# Shaping a minibinder against a nucleotidyl transferase domain protein

The starting design was a helical minibinder of 94 residues, modelled against a polymerase nucleotidyl transferase domain-containing protein from the Parcubacteria group.

Starting design: MSKKEKAIEDFRDELKVIFDNANPDESPEVLKKDAREEVKKFNDLLKELGEELITEEEFKETLKQVYEKYKGKSPKISELFELIKEAIEEKFNQ

Target: MTTISEEKLKETVTPFLKEAGVIRSSLFGSYARGEANEASDVDILIEAPDGMTLFGLGRLKRLLENALGREVDILTYGGIDPKLEKYILKDLVPIF

Structure prediction before any mutation:
Amino acid sequence: MTTISEEKLKETVTPFLKEAGVIRSSLFGSYARGEANEASDVDILIEAPDGMTLFGLGRLKRLLENALGREVDILTYGGIDPKLEKYILKDLVPIF
Amino acid sequence: MSKKEKAIEDFRDELKVIFDNANPDESPEVLKKDAREEVKKFNDLLKELGEELITEEEFKETLKQVYEKYKGKSPKISELFELIKEAIEEKFNQ
């Protein structure tokens, strides 16, 4: 109904991220800053395993959206726009 | 929504994250192979379900629709579009 609690969000996504082989993961964006509202996307940064492809990442996004019932943005560390890196990395909230 | 429509939406969602995470490190060969395999997976599922398959034109139209939202953001976006389009065409030319 409203925003997803941080605890519930972590509980929901962790099994999917671990099954995909994600090495570490953090929230960023509005959920990490405590500014999320019911329309906010869930922004997730991951360290992908060796061999994860762009289509593999696409499939992971779809699985997380189905599990959370809202739009998920996934970034990898290698995919961060250098101009935004400082802003993204300063407010991370670890998932694992 | 039909099983076919759901599969098209799933393909669209995968494309969005691909364009969101466009980076220079994935080889064109790997990307095209994965794209051909993904197209095959969607249609294999529909075939198992006895549903109408997604056509080449439908895959390409979906790709174009997503691309239009991203084009102009970087040269990598256009490169990804062309590679995925070629992979779709190659898959259906087999």

The binder's first helix lay along the target helix that carries Leu54, Phe55, Lys61 and Arg62. The loop that followed reached the target strand around Ile74 and Thr76, while side chains from the binder's first, second and fourth helices surrounded target Phe55. All structures and binding effects described here, however plausible, were computed rather than measured.

## Around Phe55 and the neighbouring strand

The first round put phenylalanine in place of Ile84, a fourth-helix residue that touched target Phe55. The variant ranked lower than the starting design. It could not be placed reliably on the target, and the larger ring may have crowded the site.

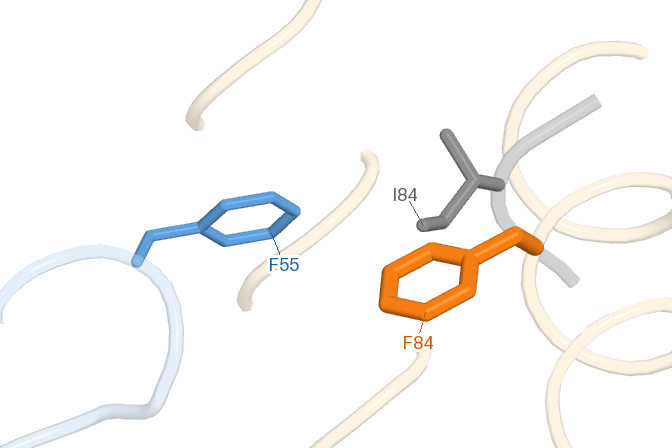
Phenylalanine (orange) in place of Ile84 (gray), with target Phe55 (blue). The close-ups each come from a single predicted structure, whose polar contacts are dashed; a bond that most other predictions lack is treated as absent in the text.

Next came tryptophan in place of Ile18, which rested against target Leu54 and Phe55 from the first helix. This also ranked lower, with no dependable binding geometry. The bulky indole probably fitted poorly in a space that isoleucine already filled.

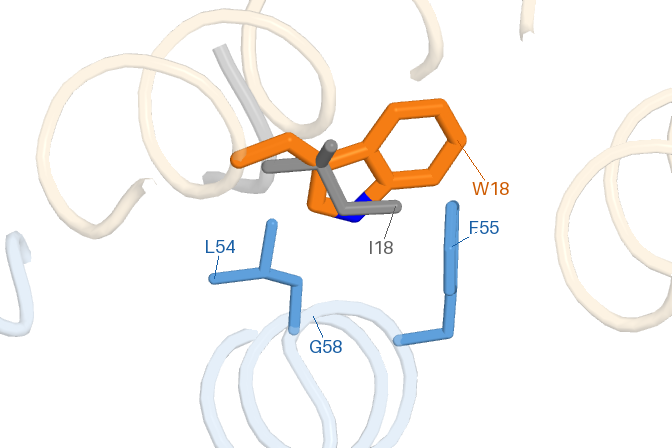
Tryptophan in place of Ile18, with target Leu54, Phe55 and Gly58.

Proline was then tried in place of Asn21, a loop residue that touched target Leu57 and Leu75 and hydrogen-bonded to the backbone of Ile74 and Thr76. The design ranked far lower, and its placement was uncertain. Proline has no side-chain amide, so it presumably could not pair with the exposed strand backbone.

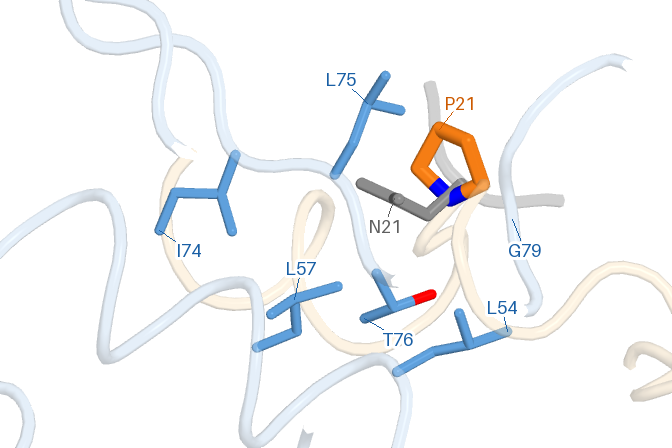
Proline in place of Asn21, overlaid on the earlier design's pose, with target Leu57, Ile74, Leu75 and Thr76.

In the second helix, histidine in place of Leu31 altered another contact with target Phe55. It ranked lower than the starting design. No convincing complex emerged, perhaps because the polar, flat imidazole suited this nonpolar patch poorly.

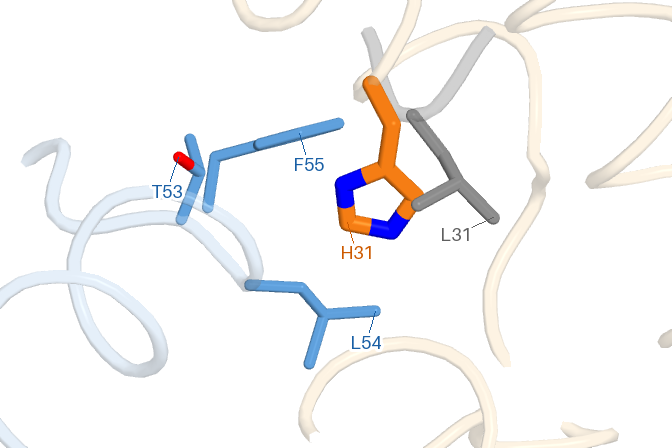
Histidine in place of Leu31, with target Thr53, Leu54 and Phe55.

## The binder loop and the target's arginines

The following round placed proline in place of Ala22, a loop residue with no consistent target contact. The variant ranked far higher and became the best design so far, carrying Pro22 into later rounds. The proline made no steady contact either, but binder Asn21 gained a hydrogen bond to target Thr76, Asp13 met target Lys61, and Val17 exchanged target Gly58 for Ile74. By restricting the backbone, proline may have held the loop in a shape suited to the strand.

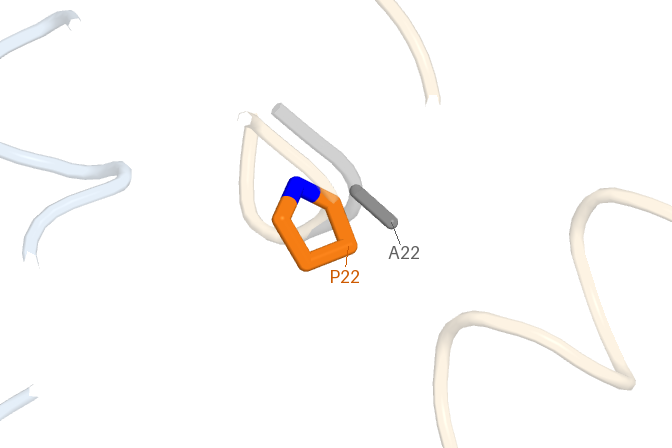
Proline in place of Ala22, with no target residue near enough to be drawn.

Arginine was introduced in place of Glu14, which lay against target Gly58 and formed a salt bridge with Arg62 from the first helix. The result ranked far lower than the best design so far and lacked a reliable pose. Reversing the charge probably turned attraction to Arg62 into repulsion.

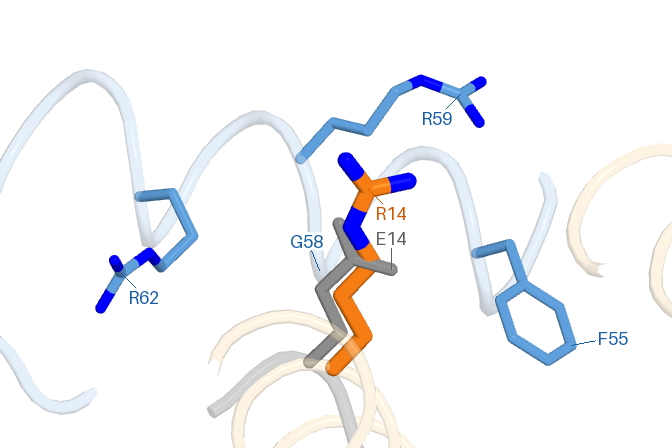
Arginine in place of Glu14, with target Phe55, Gly58, Arg59 and Arg62.

Tyrosine in place of Pro24 changed a loop residue that touched target Leu54. This design ranked far lower. Yet the tyrosine reached target Ala48, Met52, Thr53, Leu54, Leu57 and Thr76, with hydrogen bonds to the backbone of Met52 and Gly78. Binder Val17 meanwhile lost target Ile74, and Asn21 lost target Leu57, suggesting that room for the ring came at a cost to the surrounding fit.

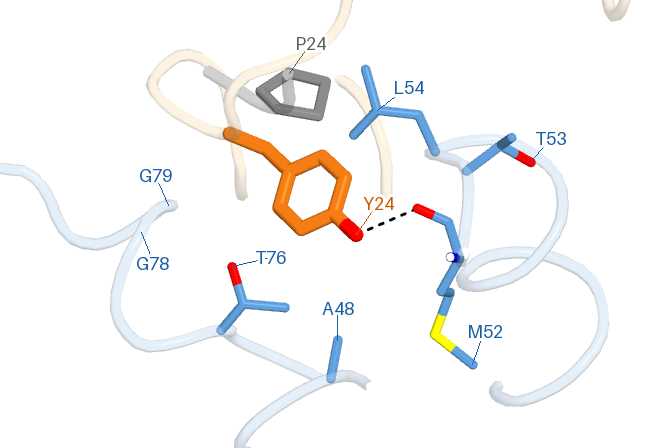
Tyrosine in place of Pro24, with target Ala48, Met52, Thr53, Leu54, Thr76 and Gly78.

Another mutation put glycine in place of Lys41, a second-helix residue close to the similarly charged target Arg59. It ranked far lower, and the binder found no well-defined position. The contacts do not explain this, since a likely repulsion had been removed, but glycine may have destabilized the helix.

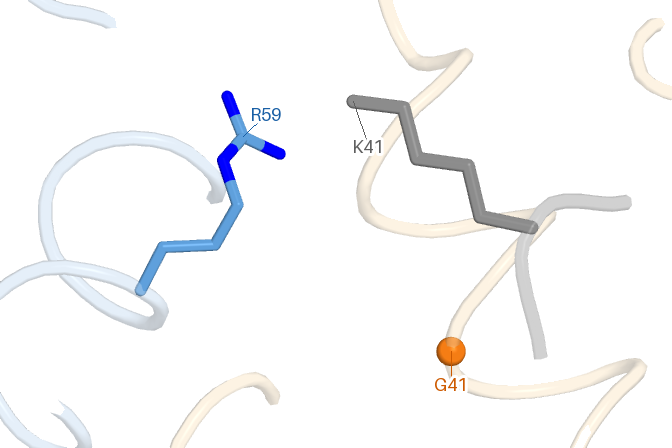
Glycine in place of Lys41, overlaid on the earlier design's pose, with target Arg59.

Proline in place of Asn21 was tried again, now beside Pro22, where the asparagine bonded to target Thr76 in addition to the strand backbone. Once more the variant ranked far lower. No trustworthy complex was predicted, consistent with a need for the amide's hydrogen bonds in either version of the loop.

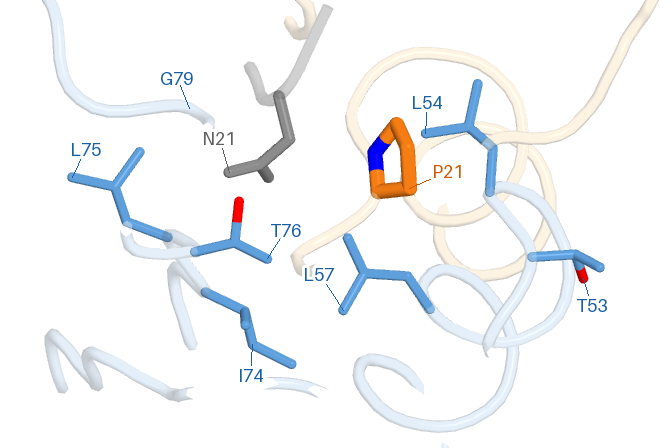
Proline in place of Asn21, superposed on the earlier design's pose, with target Leu57, Ile74, Leu75 and Thr76.

## The start of the target helix

Glycine was tested in place of Asp34, a second-helix residue that hydrogen-bonded to target Thr53 and lay against both Thr53 and Phe55. The design ranked far lower. Glycine only grazed those residues, while binder Asp13 lost target Lys61 and Val17 lost target Ile74. Reduced packing and a more flexible helix could both have contributed.

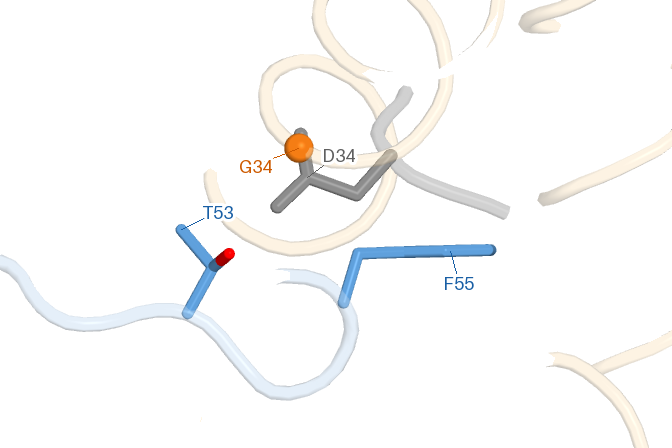
Glycine in place of Asp34, with target Thr53 and Phe55.

Binder Glu26, in the loop, touched target Thr53 and Leu54 and hydrogen-bonded to the Leu54 backbone. With phenylalanine in place of Glu26, the design ranked far lower and could not be positioned with confidence. The carboxylate had probably capped an exposed backbone NH at the start of the target helix, which a phenyl ring cannot do.

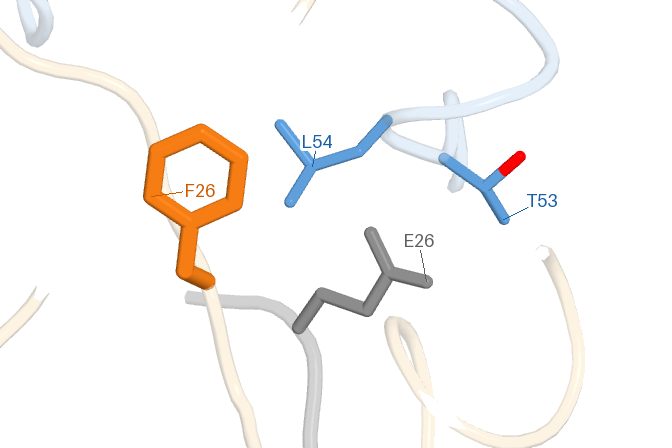
Phenylalanine in place of Glu26, overlaid on the earlier design's pose, with target Thr53 and Leu54.

Lysine in place of Glu26 brought a positive charge to the same site. It too ranked far lower. The lysine bonded to the backbone of target Asp50 instead of Leu54, and several first-helix contacts shifted. Being a hydrogen-bond donor, it presumably could not take over glutamate's role as an acceptor.

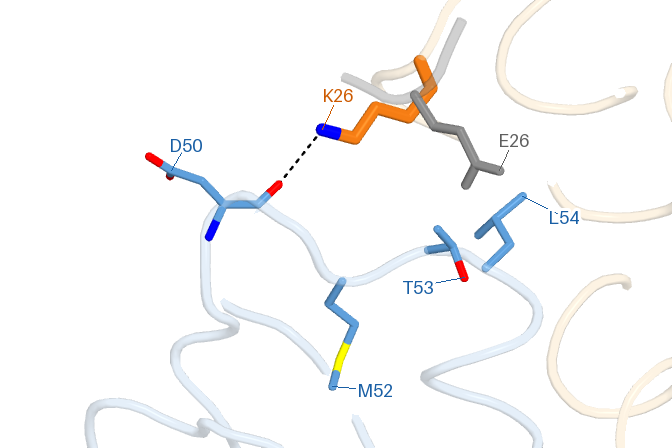
Lysine in place of Glu26, with target Asp50, Met52, Thr53 and Leu54.

The next round used isoleucine in place of Leu31, which by then touched both target Leu54 and Phe55. Despite the similar chemistry, the variant ranked far lower. Isoleucine kept Leu54 but lost Phe55, and among other shifts binder Glu26 lost target Thr53. Taken with the histidine result, this suggested that leucine's shape mattered as well as its hydrophobicity.

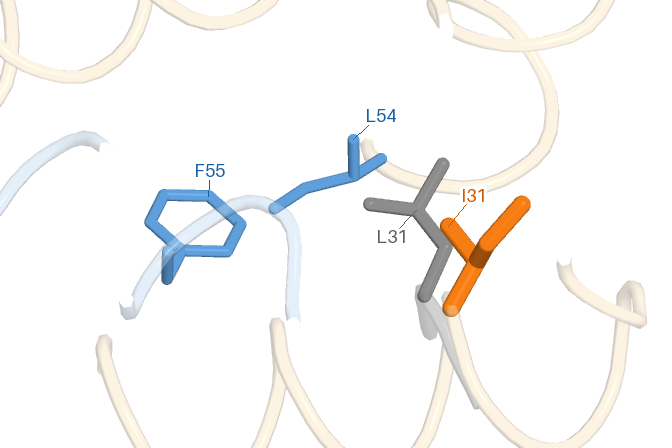
Isoleucine in place of Leu31, with target Leu54 and Phe55.

Threonine in place of Asp34 again changed the residue that bonded to target Thr53 and touched Phe55. This variant ranked higher, and Thr34 joined Pro22 in the best design so far. Threonine lay against both target residues without the hydrogen bond. Given the glycine result, packing seemed to matter more here than that bond, and threonine's methyl group may have suited Phe55 better than a carboxylate did.

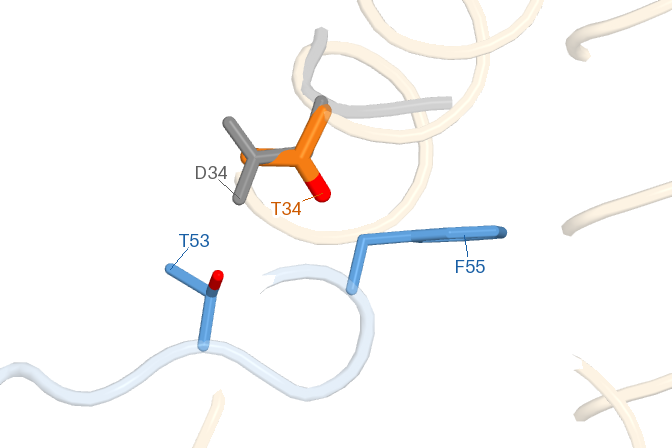
Threonine in place of Asp34, with target Thr53 and Phe55.

## Facing Arg62 and Leu54

Lysine was put in place of Glu14, which still touched target Gly58 and paired with Arg62. The design ranked far lower, with no reliable arrangement of the two proteins. As with arginine, a positive charge facing Arg62 was the likely cause.

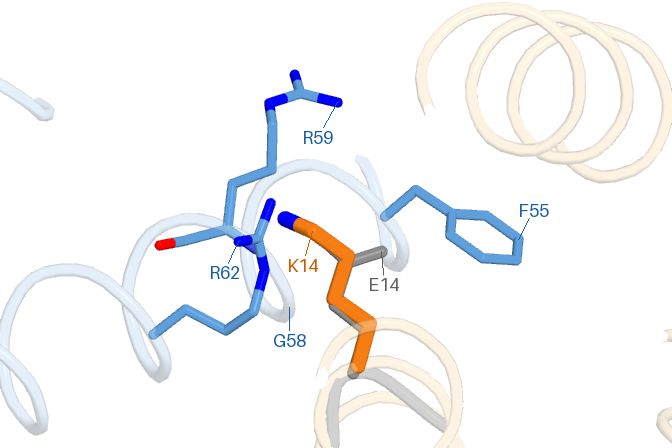
Lysine in place of Glu14, overlaid on the earlier design's pose, with target Gly58, Arg59 and Arg62.

Tyrosine in place of Pro24, the loop's contact with target Leu54, was repeated with Thr34 present. Again it ranked far lower. The ring touched target Thr53 and Leu54, and the residue bonded to the Met52 backbone, but binder Asp13 lost a salt bridge with target Lys61. Binder Val17 parted from target Ile74 as before, so tyrosine may have displaced the first helix on both occasions.

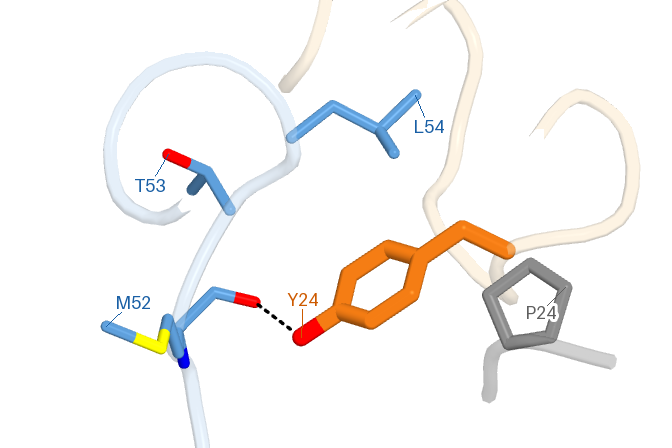
Tyrosine in place of Pro24, with target Met52, Thr53 and Leu54.

Serine in place of Pro24 altered the same contact with target Leu54. The variant ranked higher, and the mutation was kept. Serine still touched Leu54, and binder Asn23 now met target Ile80 and bonded to its backbone, although Asn21 lost target Leu57 and Ile84 lost target Phe55. A small, less constrained residue may have let the loop settle against the target without tyrosine's bulk.

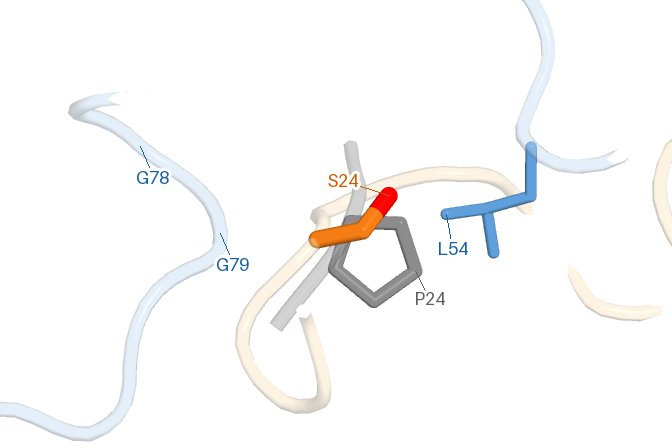
Serine in place of Pro24, with target Leu54, Gly78 and Gly79.

## The interface as a whole

The best design overall carried proline in place of Ala22, serine in place of Pro24 and threonine in place of Asp34. It ranked far higher than the starting design, and its interface was predicted with confidence.

Final design: MSKKEKAIEDFRDELKVIFDNPNSDESPEVLKKTAREEVKKFNDLLKELGEELITEEEFKETLKQVYEKYKGKSPKISELFELIKEAIEEKFNQ

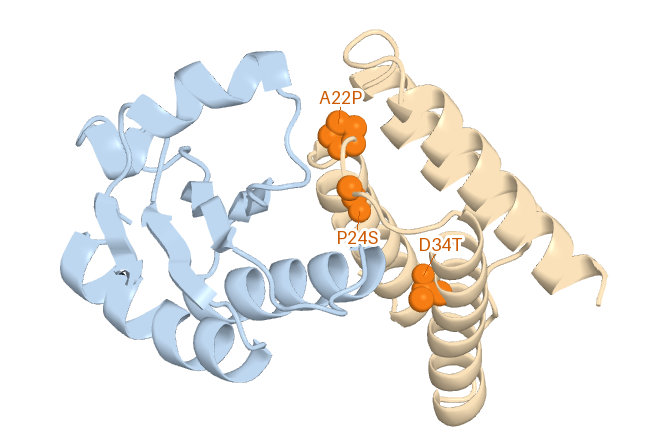
The final complex, with the target in pale blue, the binder in pale orange and the side chains that differ from the start as orange spheres.

The predictions favored a close nonpolar fit around target Leu54 and Phe55, supplied by binder Phe11, Leu15, Ile18, Leu31, Thr34 and Ala35. Among the residues tried, leucine was preferred at position 31 and threonine at 34, while aromatic replacements at 18 and 84 ranked lower.

Around this patch, they favored polar groups matched to the target: glutamate at binder position 14 facing Arg62, asparagine at 21 bonding to the Ile74 and Thr76 backbone, and glutamate at 26 bonding to the Leu54 backbone. The loop fared best with proline at 22 and serine at 24. The predictions argued against positive charge at 14 or 26, aromatic rings at 24 or 26, proline at 21, and glycine at the helical positions 34 and 41.